Side-chain replacements in a nanobody against a Sphingomonas head decoration protein

The target was a head decoration protein from Sphingomonas, possibly a single domain of it.

Target sequence: MMSTNTVTDLSAEEWAGLKAISKTQHNTVYDGENSGTATTDTPGLGKTVVGYSYDPGKKTAEFTIKEKPESVPAEVIWFALGATVAHVSGAAARTY

The binder was a nanobody (VHH) with this starting sequence: QVQLVESGGGLVQAGGSLRLSCAASGRTFSDYAMGWFRQAPGKERDIVAAISSSGGSTYYADSVKGRFTISRDNAKNTVYLQMNSLKPEDTAVYYCNAQRWGGKTGVLEQSWGQGTQVTVSS

Folding the sequences together gives this model.
Amino acid sequence: MMSTNTVTDLSAEEWAGLKAISKTQHNTVYDGENSGTATTDTPGLGKTVVGYSYDPGKKTAEFTIKEKPESVPAEVIWFALGATVAHVSGAAARTY
Amino acid sequence: QVQLVESGGGLVQAGGSLRLSCAASGRTFSDYAMGWFRQAPGKERDIVAAISSSGGSTYYADSVKGRFTISRDNAKNTVYLQMNSLKPEDTAVYYCNAQRWGGKTGVLEQSWGQGTQVTVSS
């Protein structure tokens, strides 16, 4: 089952931070700025591909799990995303 | 809609221990994933630990692995952070965070506590 989830009230700075943290912590590779696919290949577990679309005017990002290892439940992927969003929310509130 | 109150912070000697608590009210606690974040003076807020709504998945920042433990008690609507072997670099305001993805909307809902100060002296 394909799952789609949405993050609202996400500034462009928070969006950039979200991508930066996922690259650093999970070795995620993004294939575009505001839309595309984000690929994370975890040794021993396999590949996760998440489609994304960020609208800076609406400050809204939509995420869709495109591919995941069978051994990884979708809720684990969503948990990781939620934690990353929480991380950048505080950072953006402070930085400028 | 969920309201979060942290407690258990204070002044402690390096090598000591503290247990932080975060009590939730207003909505069913078991629907939420919970996290602890911290912010030191002049630094950005960083994740410390997180626990899934079921308690089946946990995450720890590398700087606290082996020393800190996150846990939850759904009967008491409370998440805990057990902090052992504290270091001066653990000094920060610690914040509790609650998250869930809306069942019909798919929209992330999150709430923050007001924070509790932890100071670790040498």
């Amino acid at each position: 089952m394909m799952s789609t989830n949405t993050v609202t009230d996400l500034s462009a700075e928070e969006w950039a931070g979200l991508k930066a943290i996922s690259k650093t912590q999970h070795n995620t590779v993004y294939d575009g700025e505001n839309s595309g696919t984000a690929t994370t290949d975890t040794p021993g577990l396999g590949k996760t591909v998440v489609g994304y679309s960020y609208d800076p005017g609406k400050k809204t990002a939509e995420f869709t799990i495109k591919e995941k290892p069978e051994s990884v439940p979708a809720e684990v992927i969503w948990f990781a995303l939620g934690a990353t969003v929480a991380h950048v929310s505080g950072a953006a509130a402070r930085t400028y | 809609q969920v309201q979060l109150v942290e407690s258990g912070g204070g002044l402690v000697q390096a090598g000591g221990s503290l247990r932080l608590s975060c009590a939730a009210s207003g909505r069913t606690f078991s629907d939420y994933a919970m996290g602890w974040f911290r912010q030191a003076p002049g630094k950005e807020r960083d994740i410390v630990a997180a626990i899934s709504s079921s308690g089946g998945s946990t995450y720890y920042a590398d700087s606290v692995k082996g020393r800190f433990t996150i846990s939850r008690d759904n009967a008491k609507n409370t998440v805990y952070l057990q902090m052992n072997s504290l270091k001066p670099e653990d000094t920060a305001v610690y914040y509790c965070n609650a998250q869930r993805w809306g069942g019909k909307t798919g929209v992330l809902e999150q709430s923050w506590g007001q924070g509790t100060q932890v100071t670790v002296s040498s």

The site comprised mainly the target's helical stretch from E75 to R94 and a short strand, N5 to V7. Initially, CDR1 and CDR2 of the binder met target F79, framework residues lay along the later part of the helix, and CDR3 reached both helix and strand. Numbering is sequential along each chain and follows no antibody scheme. All structures and effects described here were predicted, and none rests on a binding measurement. Each mutant was built on, and compared with, the running best, at first the starting design. Replacement positions always belong to the binder.

1. The first mutant combined N to G at position 97 with G to Y at position 106, both in CDR3, and its affinity was estimated to be far below that of the starting design. N97 had only grazed target A86, while G106 had made a backbone hydrogen bond with target T6. The mutant could not be placed reliably on the target, and neither replacement could be blamed individually.

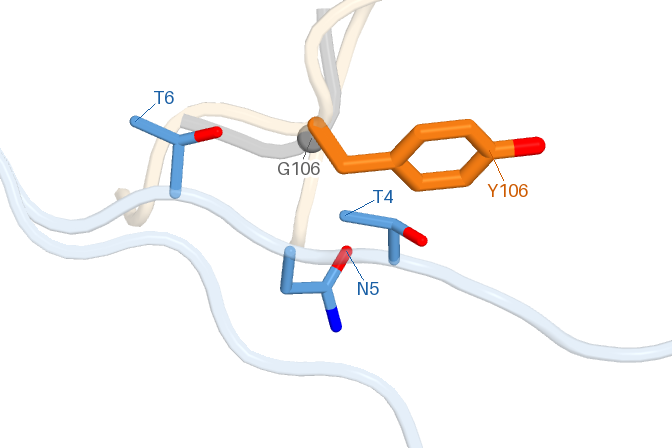
G to Y at position 106 near target T4, N5 and T6, with the old side chain gray, the new one orange and target residues blue. Dashes in these pictures mark polar contacts in a single prediction; a bond that most other predictions lack is treated as absent in the text.

2. For Q to F at position 110 in CDR3, the predicted change in binding was a decrease. Q110 had hydrogen-bonded to target S89, which a phenyl ring cannot do. The binder shifted, F110 settled against target L45, and both the bond from Q99 to the target's G82 backbone and the packing of W112 on target A86 disappeared. The new hydrophobic contact apparently did not compensate.

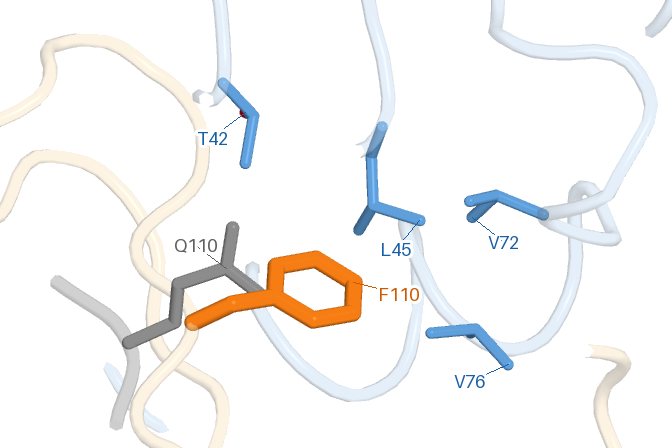
Q to F at position 110 with target T42, L45, V72 and V76, the old binder laid onto the new pose.

3. Relative to the running best, G to Q at position 106 lowered the predicted affinity. Q106 kept the backbone bond with target T6 and added packing against target N5, so the contacts alone did not explain the decline.

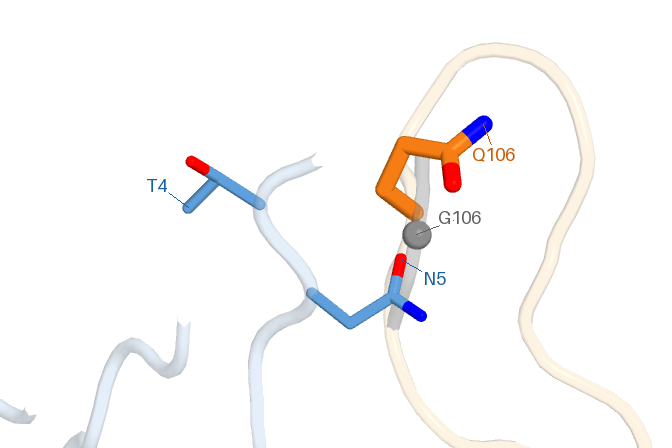
G to Q at position 106 beside target T4 and N5.

4. After W to F at position 101 in CDR3, the binder was expected to bind about as before. W101 had rested against target N5, V7, W78 and L81 and hydrogen-bonded to the W78 backbone. F101 gave up that bond and the V7 contact but retained the rest, suggesting that aromatic packing mattered more than the bond. The running best kept its tryptophan.

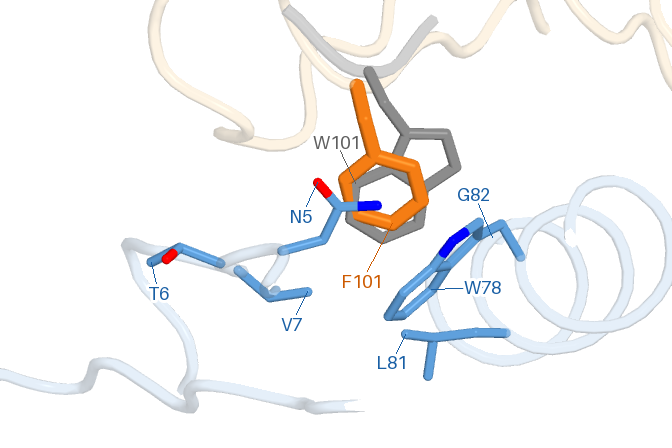
W to F at position 101 among target N5, T6, V7, W78, L81 and G82.

5. W to R at position 101 was predicted to disfavor complex formation strongly. No dependable pose remained. A flexible, charged side chain was probably a poor substitute for a broad ring in the largely nonpolar patch formed by target V7, W78 and L81.

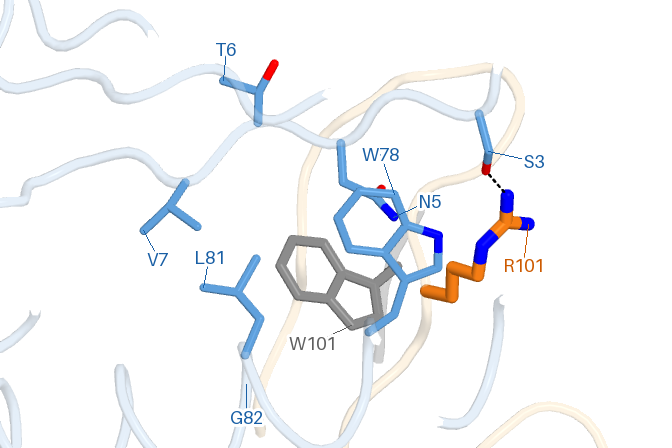
W to R at position 101 with target S3, N5, T6, V7, W78, L81 and G82.

6. With S to T at position 57 and Y to L at position 59, both in CDR2, the estimated affinity exceeded that of the running best. S57 had lain at the fringe of target V76 and F79, and Y59 had scarcely reached target Q25. Both new side chains packed against F79, plausibly enclosing its ring more fully in nonpolar surface. The pair was carried forward, with the individual contributions unresolved.

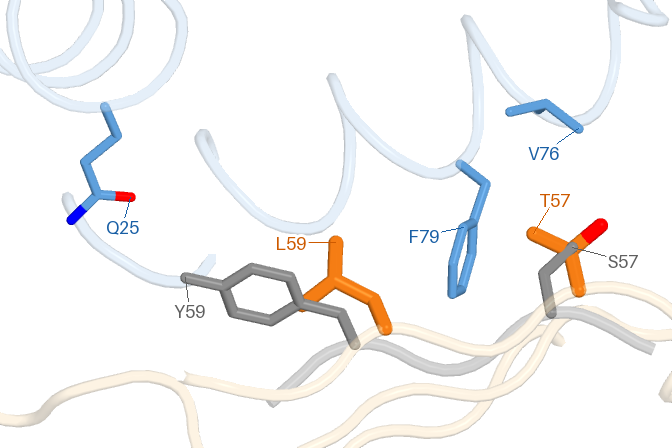
S to T at position 57 and Y to L at position 59 near target Q25, V76 and F79.

7. For T to V at position 57, essentially no change in binding was predicted. Valine, similar in shape, leaned on target F79 as threonine had, which implied that the hydroxyl contributed little. T57 was retained.

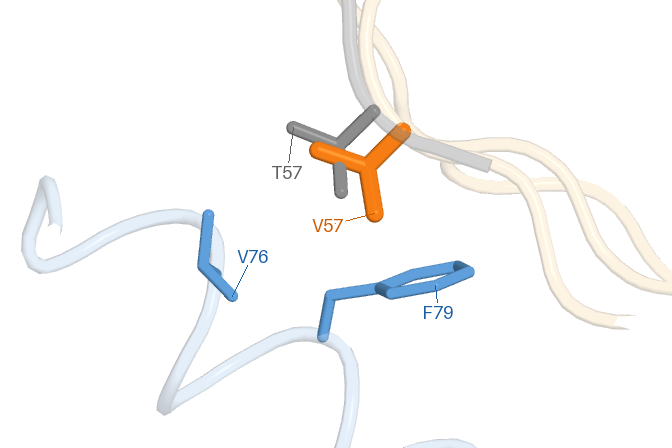
T to V at position 57 beside target V76 and F79.

8. Against the running best, L to H at position 108 in CDR3 raised the predicted affinity. Histidine preserved leucine's backbone bond with target T6 and its contact with V85, left V7, and hydrogen-bonded to the G82 backbone, to which binder Q99 ceased to bond. Binder R45 traded a backbone bond to target H87 for packing on G90, W101 gained contact with target G82 and Q110 with A86, and V107 loosened from T6. A compact ring able both to pack and to bond seemed to suit this junction of strand and helix. H108 was carried forward.

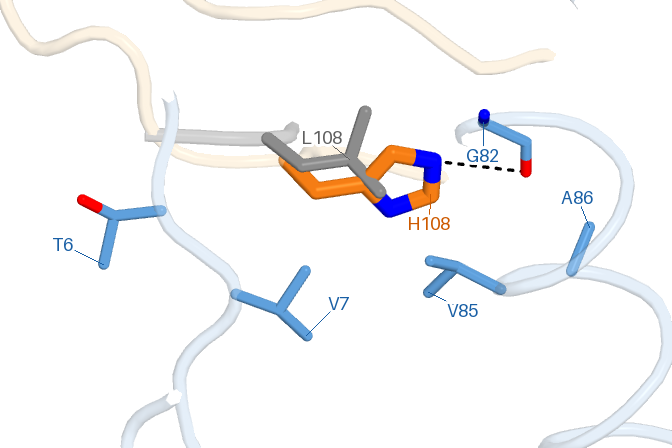
L to H at position 108 with target T6, V7, G82, V85 and A86.

9. Following G to I at position 106, the binder was expected to bind much more loosely. The backbone bond with target T6 survived, and I106 lay against target N5. Its branched, nonpolar side chain may have fitted poorly beside this polar residue, although no lost contact accounted for the drop.

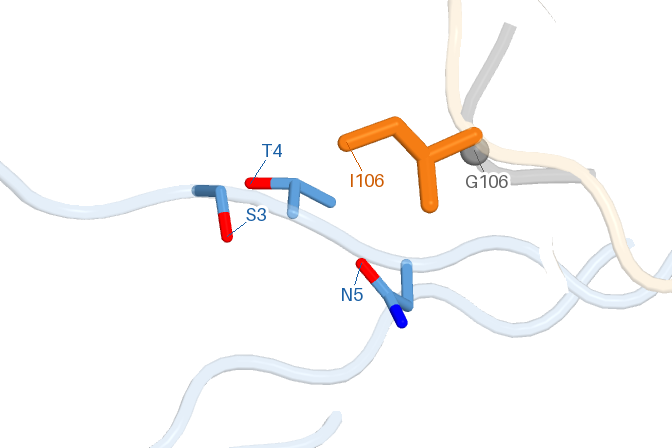
G to I at position 106 beside target S3, T4 and N5.

10. N to F at position 97 was computed to weigh heavily against complex formation. Phenylalanine turned a marginal contact with target A86 into direct packing, but binder Q110 lost its own contact with that residue. The ring may have crowded a space better suited to asparagine.

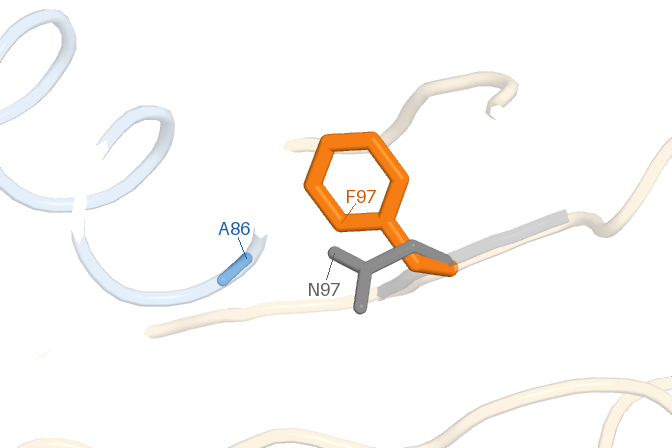
N to F at position 97 facing target A86.

11. With S to L at position 53 in CDR2, the estimated affinity stayed close to that of the running best. Both residues merely brushed target E75, so the extra nonpolar bulk apparently found nothing to engage. Serine was kept.

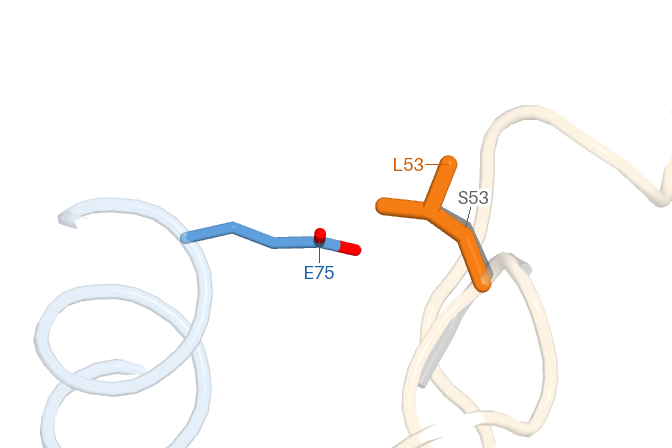
S to L at position 53 near target E75.

12. For H to M at position 108, a large decrease in binding was predicted. Methionine held the backbone bond with target T6 and touched V7 and V85, but lacked histidine's bond to G82. The pose moved: binder G102 gained a backbone bond to target N5, while framework F37 and I47 lost contact with target H87, and R45 with G90. The histidine may therefore have helped to seat the framework on the helix.

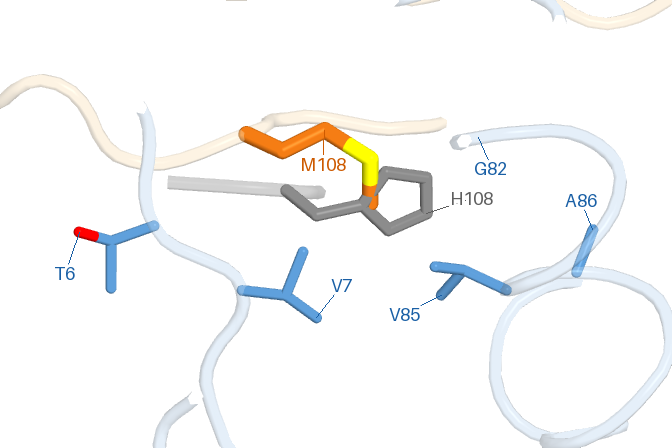
H to M at position 108 with target T6, V7, G82, V85 and A86.

13. Compared with the running best, H to I at position 108 sharply lowered the predicted affinity. Isoleucine kept the backbone bond with target T6 and reached V7, but relinquished G82 and V85. The same framework packing was lost as with methionine. Binder R45 and Q99 recovered their bonds to target H87 and G82, and T57 met target V76, apparently without offsetting the losses.

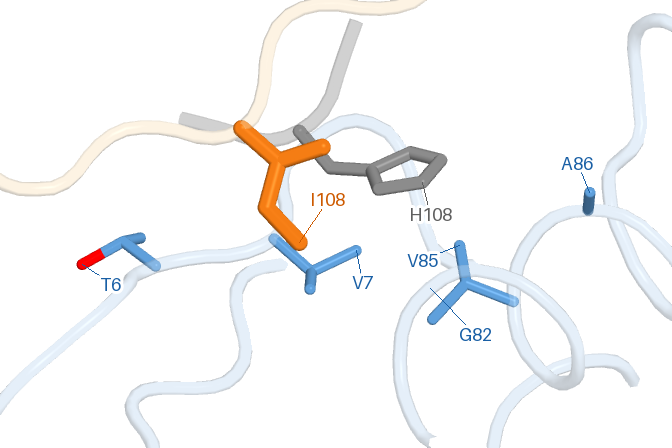
H to I at position 108 with target T6, V7, G82, V85 and A86.

14. After A to R at position 33 in CDR1 and V to I at position 107 in CDR3, the binder was expected to bind far more weakly. R33 still contacted target F79, and I107, like valine, only skimmed target T6 and T8. Binder Q99 regained its bond to target G82, but W101 lost its W78 bond and G82 contact, and I47 left target H87. Crowding by arginine was plausible, though the replacements were not tested separately.

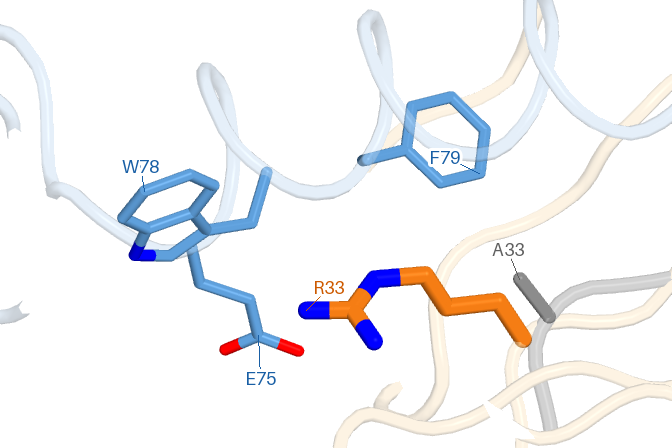
A to R at position 33 near target E75, W78 and F79.

15. G to L at position 106 together with V to D at position 107 was predicted to disfavor the complex markedly. D107, unlike the peripheral valine, packed against target T8 and hydrogen-bonded to its side chain and backbone. L106, however, made no lasting contact, forfeiting glycine's backbone bond with target T6. That loss may have outweighed the gains, but neither effect was isolated.

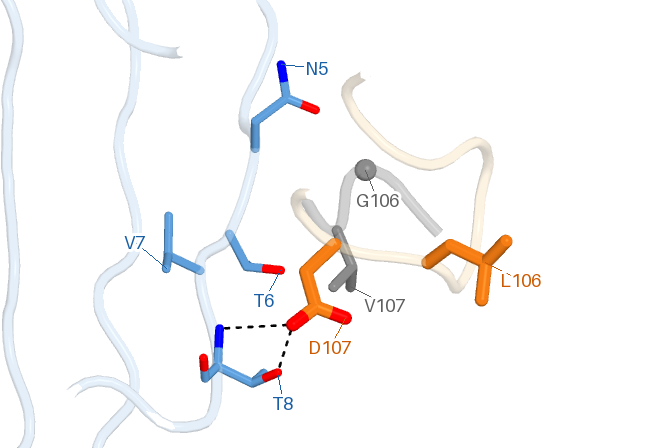
G to L at position 106 and V to D at position 107 along target N5, T6, V7 and T8.

16. With T to replace W at position 101, the estimated affinity fell far below that of the running best. Modelling gave no trustworthy pose. Threonine was presumably too small to span the target surface from N5 and V7 to W78, L81 and G82, as tryptophan had.

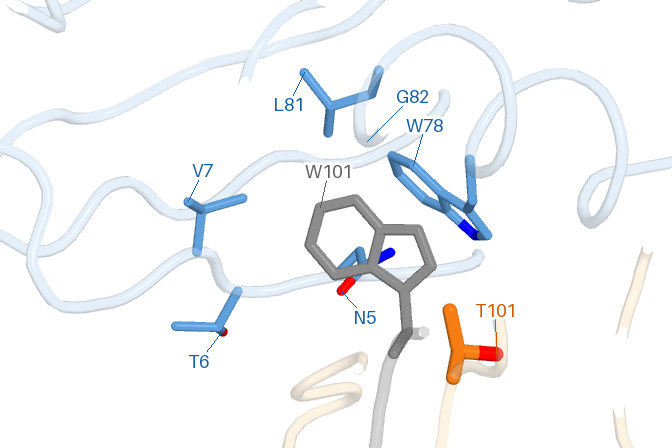
W to T at position 101 among target N5, T6, V7, W78, L81 and G82.

17. For W to D at position 101, the predicted change was a steep decrease in binding. The binder again lacked a reliable placement. Aspartate removed the aromatic surface and would have brought a charge, costly to strip of water, against target W78 and L81.

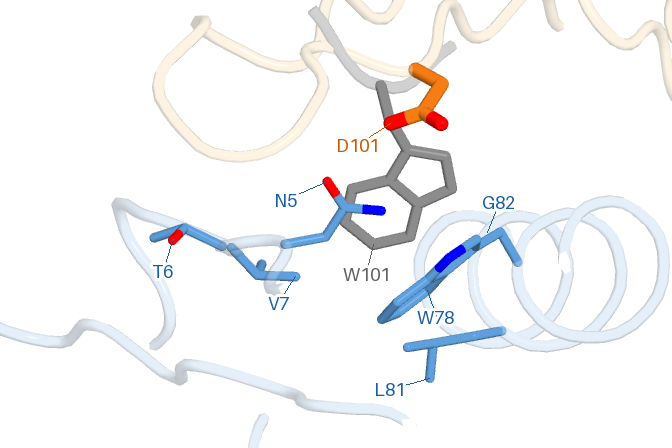
W to D at position 101 with target N5, T6, V7, W78, L81 and G82, the mutant laid onto the earlier design's pose.

18. Taking the running best as baseline, G to R at position 106 increased the predicted affinity. Arginine retained the backbone bond with target T6 and both packed against and hydrogen-bonded to target N5, while binder I47 gained a backbone bond to target H87. Glutamine and isoleucine had touched N5 without bonding to it, so arginine's long reach and hydrogen-bond donors probably made the difference. R106 was carried forward.

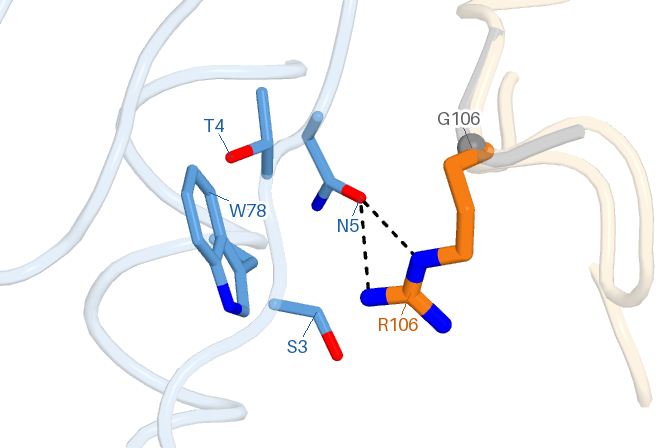
G to R at position 106 with target S3, T4, N5 and W78.

19. After W to Y at position 101 and H to Y at position 108, the binder was expected to bind more loosely. Y101 kept target N5 and W78 and bonded to the W78 and G82 backbones, but lost V7 and L81. Y108 retained histidine's contacts, adding packing on target V7 and G82 and a bond to the A86 backbone. Binder E44 reached target A91, whereas I47 lost its bond to H87 and Q110 its contact with A86. The added hydrogen bonds apparently did not repay the losses, which could not be assigned to either tyrosine.

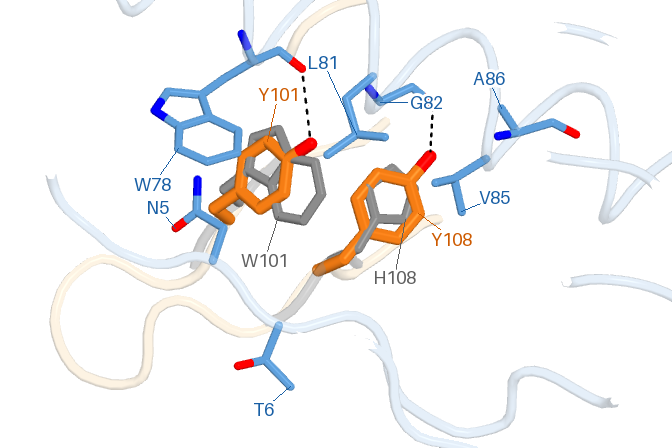
W to Y at position 101 and H to Y at position 108 with target N5, T6, W78, L81, G82, V85 and A86.

The best design overall was mutant 18, carrying T57, L59, R106 and H108. Its interface was modelled with confidence, and its predicted binding was far stronger than that of the starting design.

Final sequence: QVQLVESGGGLVQAGGSLRLSCAASGRTFSDYAMGWFRQAPGKERDIVAAISSSGGTTLYADSVKGRFTISRDNAKNTVYLQMNSLKPEDTAVYYCNAQRWGGKTRVHEQSWGQGTQVTVSS

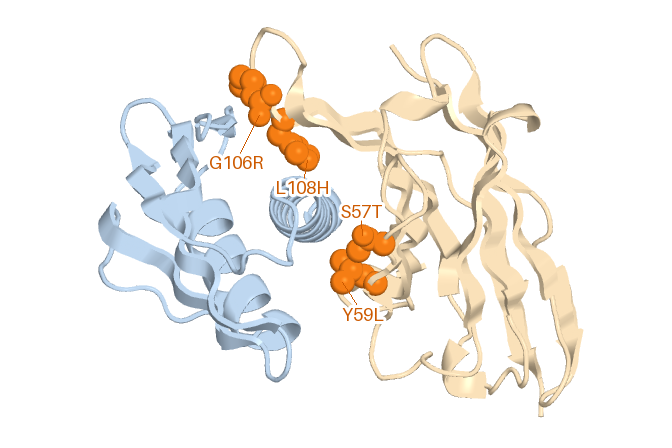
The whole final complex, with the target pale blue, the binder pale orange and side chains that differ from the start as orange spheres.

The predictions favored a binder that held the target's strand and helix together through CDR3. Position 101 needed an aromatic ring, tryptophan or phenylalanine, against target W78 and L81. Positions 106 and 108 supplied backbone bonds to target T6, with arginine preferred at 106 for bonding to N5 and histidine at 108 for bonding to G82 while packing on V85. Around target F79, the predictions favored modest, uncharged side chains: threonine or valine at 57 with leucine at 59, alongside A33, A50 and S52. Binder Q110 bonded to target S89, and framework F37, I47 and W112 covered target A86 and H87.

The replacements to avoid were small or charged residues at 101, methionine or isoleucine at 108, glutamine or isoleucine at 106, and phenylalanine at 97 or 110. Additional contacts alone did not ensure better predicted binding, particularly when existing ones along the helix were lost.